Mutating a nanobody against a Burkholderiaceae DUF2623 family protein

A phenylalanine on a helix marks this site on the target, a DUF2623 family protein from Burkholderiaceae. Other hydrophobic side chains join it in a patch bordered by charged residues. All structures and binding outcomes here were predicted by computer rather than measured.

Target sequence: MTQRTNMATTLFEVGFQAGLDADEAPDAFDMSRYKQHYVLGFVVGRSIVESGQRASRMAGAAMAGELGARYSLPLDLLLVELEFSLEQKEKVRSSYEKITEGAKNG

Starting nanobody: QVQLQESGGGLVQAGGSLRLSCAASGNLLFVIGMGWYRQAPGKERELVAGITNDGSTKYADSVKGRFTISRDNAKNTVYLQMNSLKPEDTAVYYCAVYYRSDLTSPSRAIYWGQGTQVTVSS

Numbering runs sequentially along each chain, with no antibody scheme. Mutations are always in the nanobody, and the residues they contact belong to the target.

Trial 1 made Phe30→Gln + Ala109→Thr + Tyr111→Arg. In CDR1, Phe30 had rested against the target's Ser51, Arg57, Leu82 and Phe84. In CDR3, Ala109 had touched Phe16, and Tyr111 had touched Arg4 and Leu20. The variant ranked far worse than the start and was dropped. It could not be placed reliably on the target, so no new contacts were available to explain why.

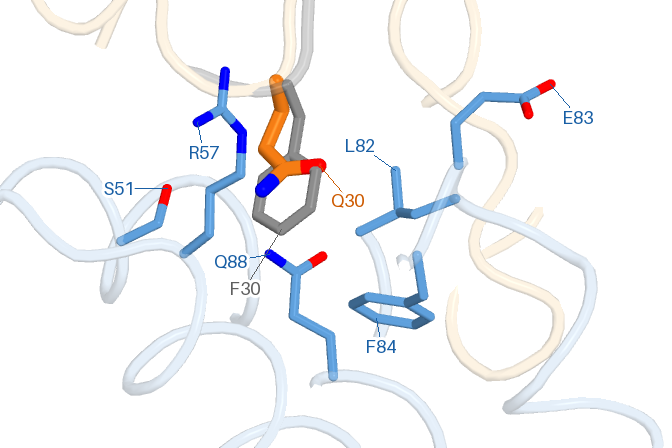
Phe30→Gln laid onto the earlier pose near Ser51, Arg57, Leu82 and Phe84, with the old side chain gray, the new one orange and target residues blue. Only one of the repeated predictions is pictured each time, with dashes for its possible hydrogen bonds; a bond that most other predictions lack is treated as absent in the text.

Trial 2 tried Ile32→Lys + Ala109→Thr + Tyr111→Arg, repeating the CDR3 mutations alongside a CDR1 position that had touched Glu83. The predicted effect was positive, and this became the best design so far. Lys32 stayed against Glu83, and Thr109 reached Phe12 as well as Phe16. Arg111 kept Leu20 while adding a hydrogen bond to Gln17 and a salt bridge to Asp21. Better charge matching and fuller packing probably contributed, though no mutation was isolated.

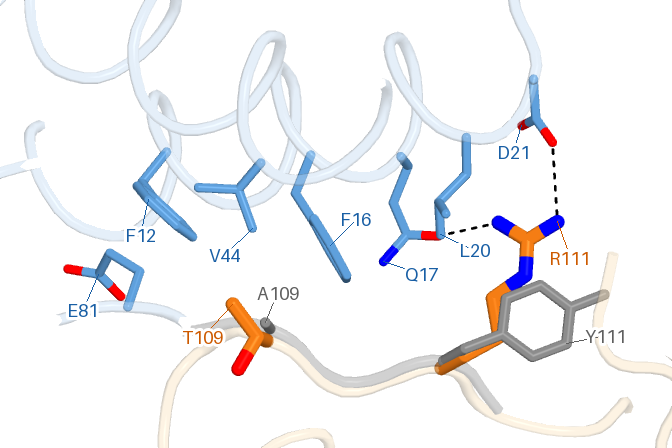
Tyr111→Arg and Ala109→Thr beside the target's Phe12, Phe16, Gln17, Leu20 and Asp21.

Trial 3 introduced Arg100→Lys + Asp102→Leu in CDR3. Arg100 had hydrogen-bonded to the Val80 backbone, while Asp102 had only grazed Glu83. The pair was expected to hurt badly and was discarded. No dependable binding arrangement emerged. Lysine may have been a poor substitute for arginine's broad hydrogen-bonding group, but the leucine could also have been responsible.

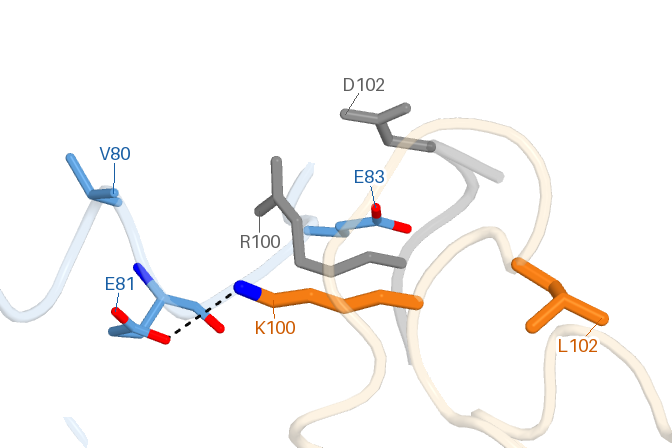
Arg100→Lys and Asp102→Leu near the target's Val80, Glu81 and Glu83.

Trial 4 combined Leu29→Gly + Tyr99→Trp. Leu29 in CDR1 had nestled among Ser51, Ala55, Ser56 and Arg57, and Tyr99 in CDR3 had lain against Phe16 and Ile48. This ranked worse and was not kept. Trp99 added Leu20, but Gly29 hardly met the target, the nanobody shifted, and its Asn27 lost hydrogen bonds to Ile48 and Ser51. Removing the leucine probably cost CDR1 an anchor.

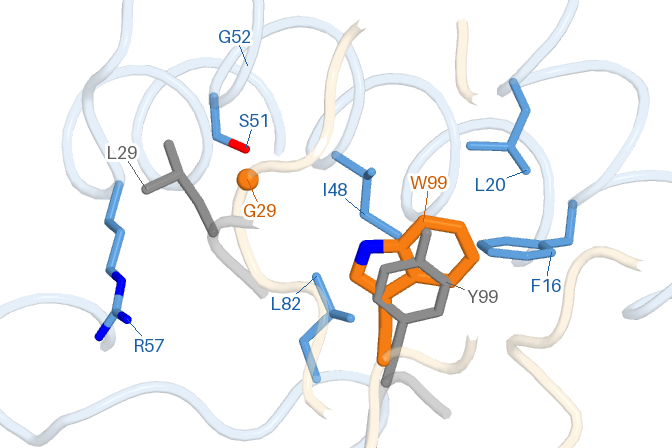
Tyr99→Trp and Leu29→Gly with the target's Phe16, Leu20, Ile48, Ser51 and Arg57.

Trial 5 made Ser101→Phe + Arg108→Lys + Arg111→Tyr in CDR3. Ser101 had hydrogen-bonded to Glu83 through backbone and side chain. Arg108 had touched Phe12 and Glu13 and paired with Glu81, while Arg111 had paired with Asp21. The set was predicted to be strongly deleterious and was dropped. In a shifted pose, Lys108 still bridged to Glu81 and Tyr111 hydrogen-bonded to Arg4 and Asp21, but Phe101 merely brushed Glu83. Losing the serine's bonds and the Asp21 salt bridge plausibly mattered.

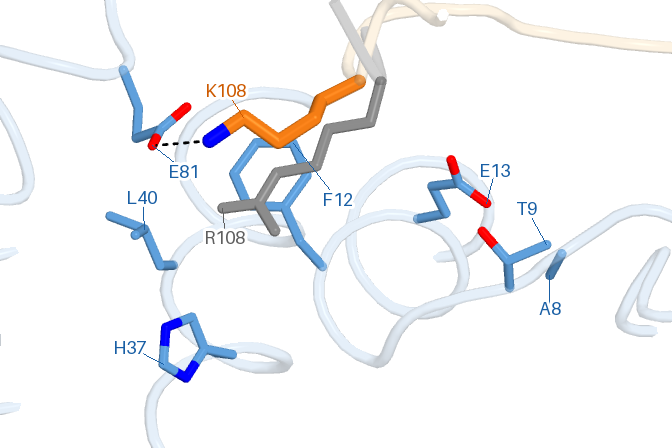
Arg108→Lys among the target's Thr9, Phe12, Glu13 and Glu81.

Trial 6 tested Tyr99→Arg + Arg100→Pro, replacing the ring on Phe16 and Ile48 and the donor to the Val80 backbone. It was expected to reduce affinity sharply and was set aside. Its placement was too uncertain to read contacts from. A charge probably suited that hydrophobic surface poorly, and proline both restricts a loop and lacks a hydrogen-bond donor.

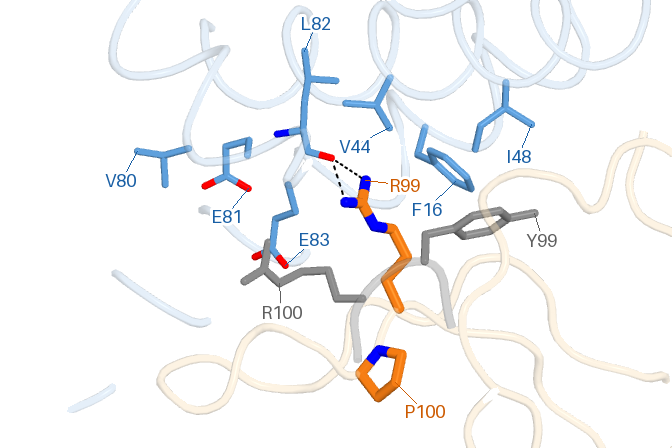
Tyr99→Arg and Arg100→Pro near the target's Phe16, Ile48, Val80 and Glu81.

Trial 7 paired Phe30→Gln + Tyr98→Phe. Phe30 had been touching Ser51, Arg57 and Phe84, whereas Tyr98 in CDR3 had no consistent partner. The variant ranked better, and both mutations were carried forward. Gln30 settled against Ile48 and Ser51, and Phe98 made no lasting contact, which does not readily explain the gain. Since Gln30 had also appeared in trial 1, its effect may depend on the accompanying mutations.

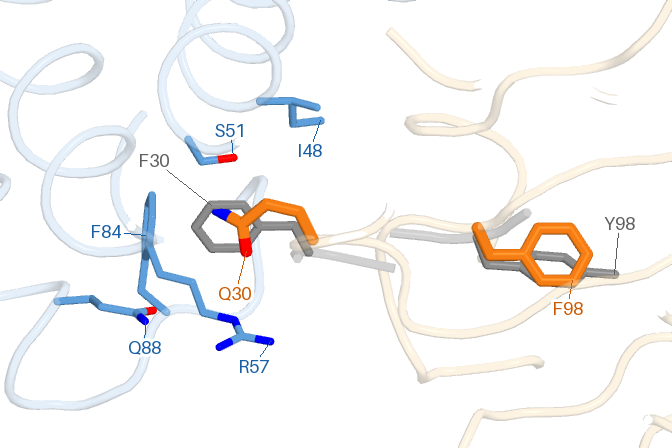
Phe30→Gln and Tyr98→Phe with the target's Ile48, Ser51, Arg57 and Phe84.

Trial 8 made Gln30→Tyr + Arg100→Val + Arg108→Gly. Gln30 had touched Ile48 and Ser51, Arg100 had bonded to the backbone of Val80 and Glu81, and Arg108 had met Phe12 and the Glu81 carboxylate. The predicted effect was strongly negative, so nothing was kept. No trustworthy complex was obtained, perhaps because neither valine nor glycine could supply the arginines' polar contacts.

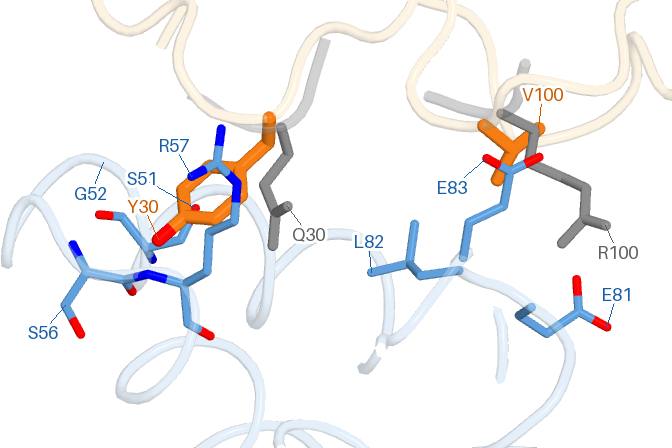
Gln30→Tyr and Arg100→Val laid onto the earlier pose, near the target's Ser51, Arg57, Glu81 and Glu83.

Trial 9 tried Pro106→Thr + Thr109→Leu in CDR3. Pro106 had made no stable contact, and Thr109 had sat against Phe12 and Phe16. The pair was expected to help, giving a new best design so far. Leu109 kept both rings and reached Val44, while Thr106 found no regular partner. Fuller hydrophobic packing is the likely reason, although removing the proline may also have eased the loop.

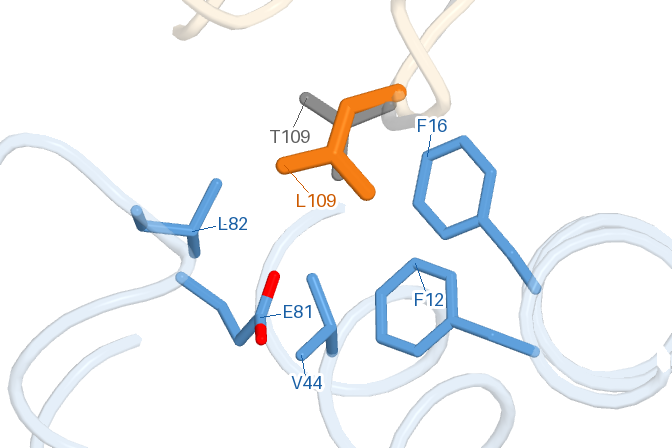
Thr109→Leu beside the target's Phe12, Phe16 and Val44.

Trial 10 introduced Gln30→Glu + Thr106→Glu. Gln30 had lain against Ile48 and Ser51, and Thr106 had lacked a partner. The change was predicted to be about neutral and was not adopted. Glu30 gained a hydrogen bond to Ser51 and a salt bridge to Arg57, but the nanobody's Lys32 lost a salt bridge to Glu83. These effects may have cancelled.

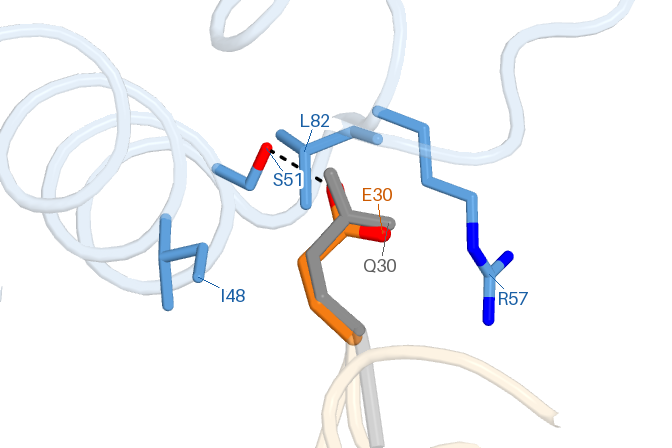
Gln30→Glu with the target's Ile48, Ser51, Arg57 and Leu82.

Trial 11 combined Asn27→Gly + Arg100→Asn + Ile110→Leu. Asn27 in CDR1 had bonded to the Ile48 backbone, Arg100 to the backbone of Val80 and Glu81, and the main chain of Ile110 in CDR3 to Gln17. This ranked far worse and was discarded. Leu110 preserved its bond, but Gly27 lost steady contact and Asn100 only leaned on Glu83. The missing bonds to the target's backbone probably outweighed new ones from the nanobody's Gln30.

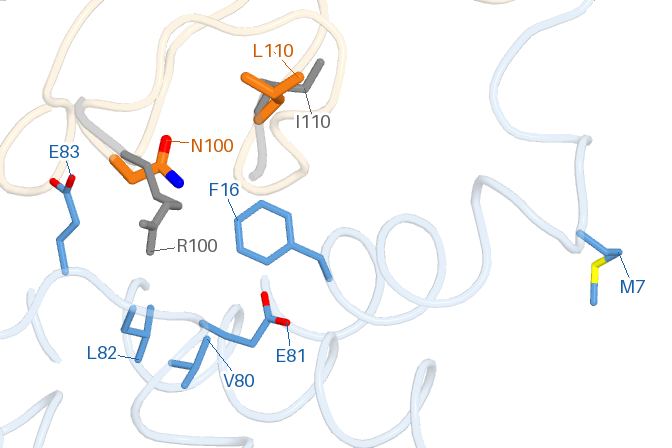
Arg100→Asn and Ile110→Leu with the target's Met7, Phe16, Val80, Glu81 and Glu83.

Trial 12 made Leu29→Tyr + Gln30→Thr + Arg108→Leu. Leu29 had sat against Ser51 and Ala55 through Arg57, Gln30 against Ile48 and Ser51, and Arg108 had bridged to Glu81. A large loss of affinity was predicted, and the set was dropped. Tyr29 and Thr30 retained their neighbours, but Leu108 touched Thr9, Phe12 and Glu13 without the salt bridge. The nanobody shifted, and its framework Arg45 left the target's Met7. The lost charge or the bulkier Tyr29 could have been responsible.

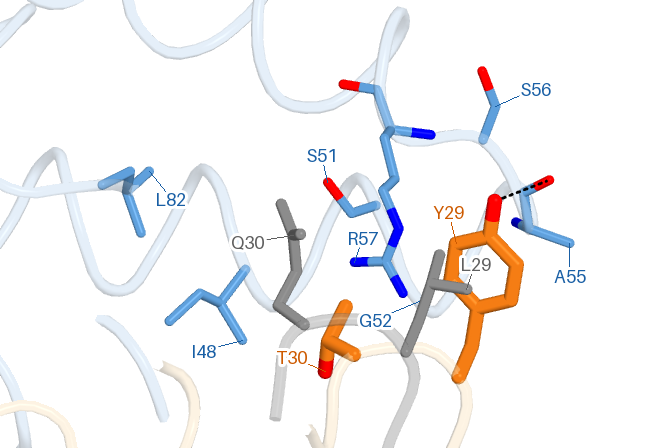
Leu29→Tyr and Gln30→Thr beside the target's Ile48, Ser51, Ala55 and Arg57.

Trial 13 tested Asp102→His + Arg108→Ala + Leu109→Phe. Asp102 had been close to the similarly charged Glu83, Arg108 had paired with Glu81, and Leu109 had covered Phe12, Phe16 and Val44. The combination was expected to hurt greatly and was not kept. His102 removed the repulsion, but Ala108 could form no salt bridge, and Phe109 traded Phe16 for Glu81. Leaving that carboxylate beside a ring without its arginine was probably costly.

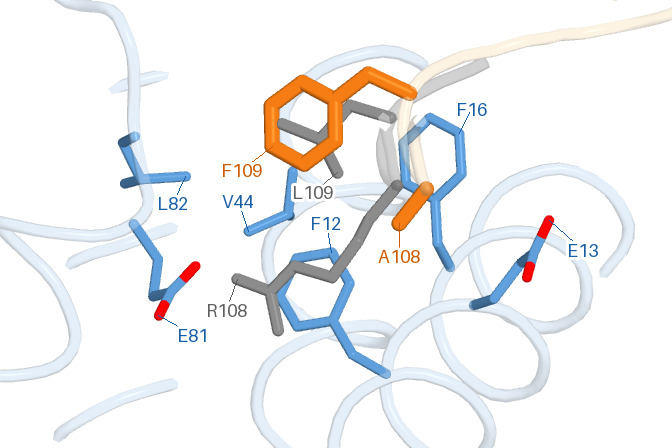
Leu109→Phe and Arg108→Ala among the target's Phe12, Phe16, Val44 and Glu81.

Trial 14 paired Leu109→Asp + Arg111→Thr. Leu109 had occupied the hydrophobic patch, and Arg111 had engaged Gln17, Leu20 and Asp21. Predicted to be strongly deleterious, the pair was set aside. Asp109 held only Phe16, and Thr111 just skimmed Arg4 and Leu20. Placing a carboxylate against aromatic rings while giving up the Asp21 salt bridge was the likely cost.

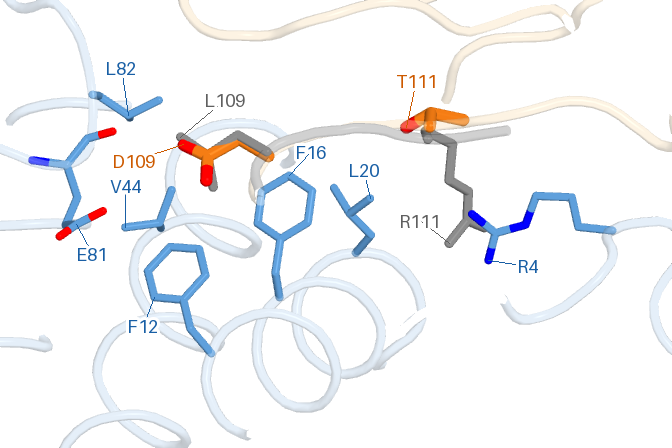
Leu109→Asp and Arg111→Thr with the target's Arg4, Phe12, Phe16, Leu20 and Val44.

Trial 15 tried Leu29→Ile + Arg100→Gly. Leu29 had touched Ser51 and Ala55 through Arg57, and Arg100 had held the backbone of Val80 and Glu81. The variant ranked far worse and was dropped. Ile29 reproduced the leucine's contacts, but Gly100 scarcely reached Glu83, the pose moved, and the nanobody's Ser101 lost its backbone bond to Glu83. That suggests the missing arginine mattered more.

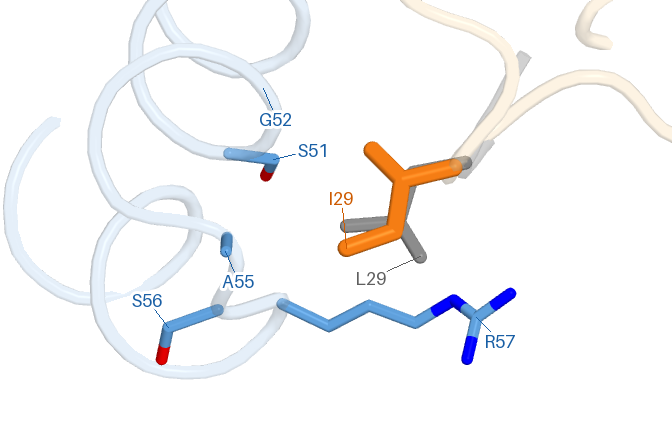
Leu29→Ile beside the target's Ser51, Gly52, Ala55, Ser56 and Arg57.

Trial 16 made Asn27→Gln + Arg100→Lys. Both old residues had bonded to the target's backbone, Asn27 at Ile48 and Arg100 at Val80 and Glu81. The predicted effect was negative, and neither mutation was kept. Gln27 touched Gly52 without the Ile48 bond, and Lys100 bonded to Val80 but not Glu81. Even these conservative swaps apparently disturbed the hydrogen-bond geometry.

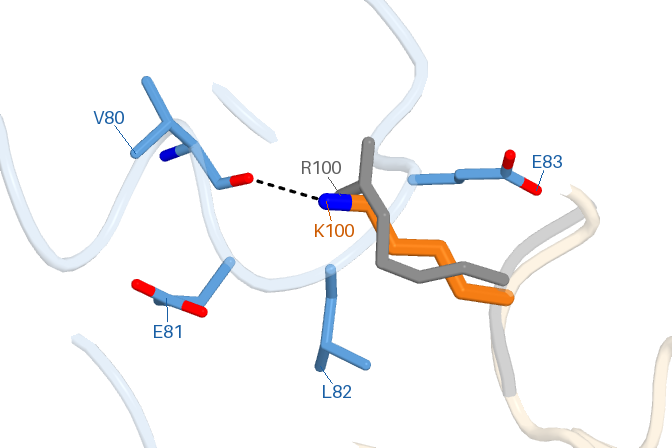
Arg100→Lys beside the target's Val80, Glu81, Leu82 and Glu83.

The overall best design came from trial 9 and carried Phe30→Gln + Ile32→Lys + Tyr98→Phe + Pro106→Thr + Ala109→Leu + Tyr111→Arg. It ranked far better than the start, and its interface was predicted with confidence.

Final nanobody: QVQLQESGGGLVQAGGSLRLSCAASGNLLQVKGMGWYRQAPGKERELVAGITNDGSTKYADSVKGRFTISRDNAKNTVYLQMNSLKPEDTAVYYCAVFYRSDLTSTSRLIRWGQGTQVTVSS

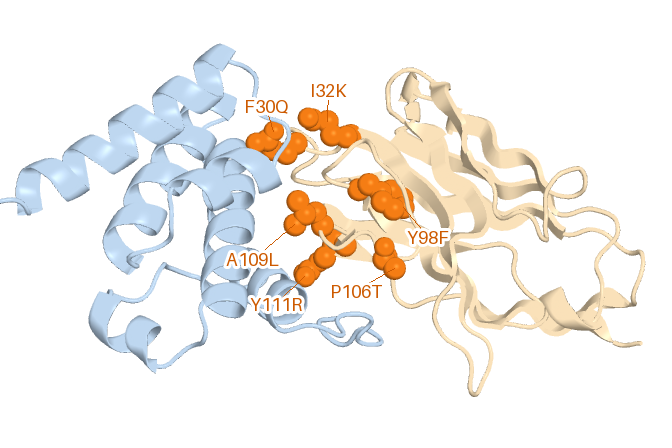
The whole final complex, with the target pale blue, the nanobody pale orange and side chains that differ from the start as orange spheres.

Taken together, the predictions favor a CDR3 that covers the target's hydrophobic patch and meets its acidic border with arginines. That means leucine at nanobody position 109 against Phe12, Phe16 and Val44, and tyrosine at 99 against Phe16 and Ile48. Around them, Arg100 bonds to the backbone of Val80 and Glu81, Arg108 pairs with Glu81, Arg111 pairs with Asp21, and the small, polar Ser101 bonds to Glu83. In CDR1, they favor Asn27 for the Ile48 backbone, an aliphatic residue such as Leu29 beside Ala55 through Arg57, and Lys32 near Glu83. The framework's Tyr37, Arg45, Tyr94 and Trp112 surround the target's Met7, but were never varied.

Nanobody positions 30 and 106 appear more forgiving, and a new salt bridge from 30 brought no net predicted gain. The predictions argue against replacing Arg100 or Arg108, even with lysine, against charges at 99 or 109, and against glycine at 27 or 29. Because every trial changed several residues, these single-position preferences remain inferences.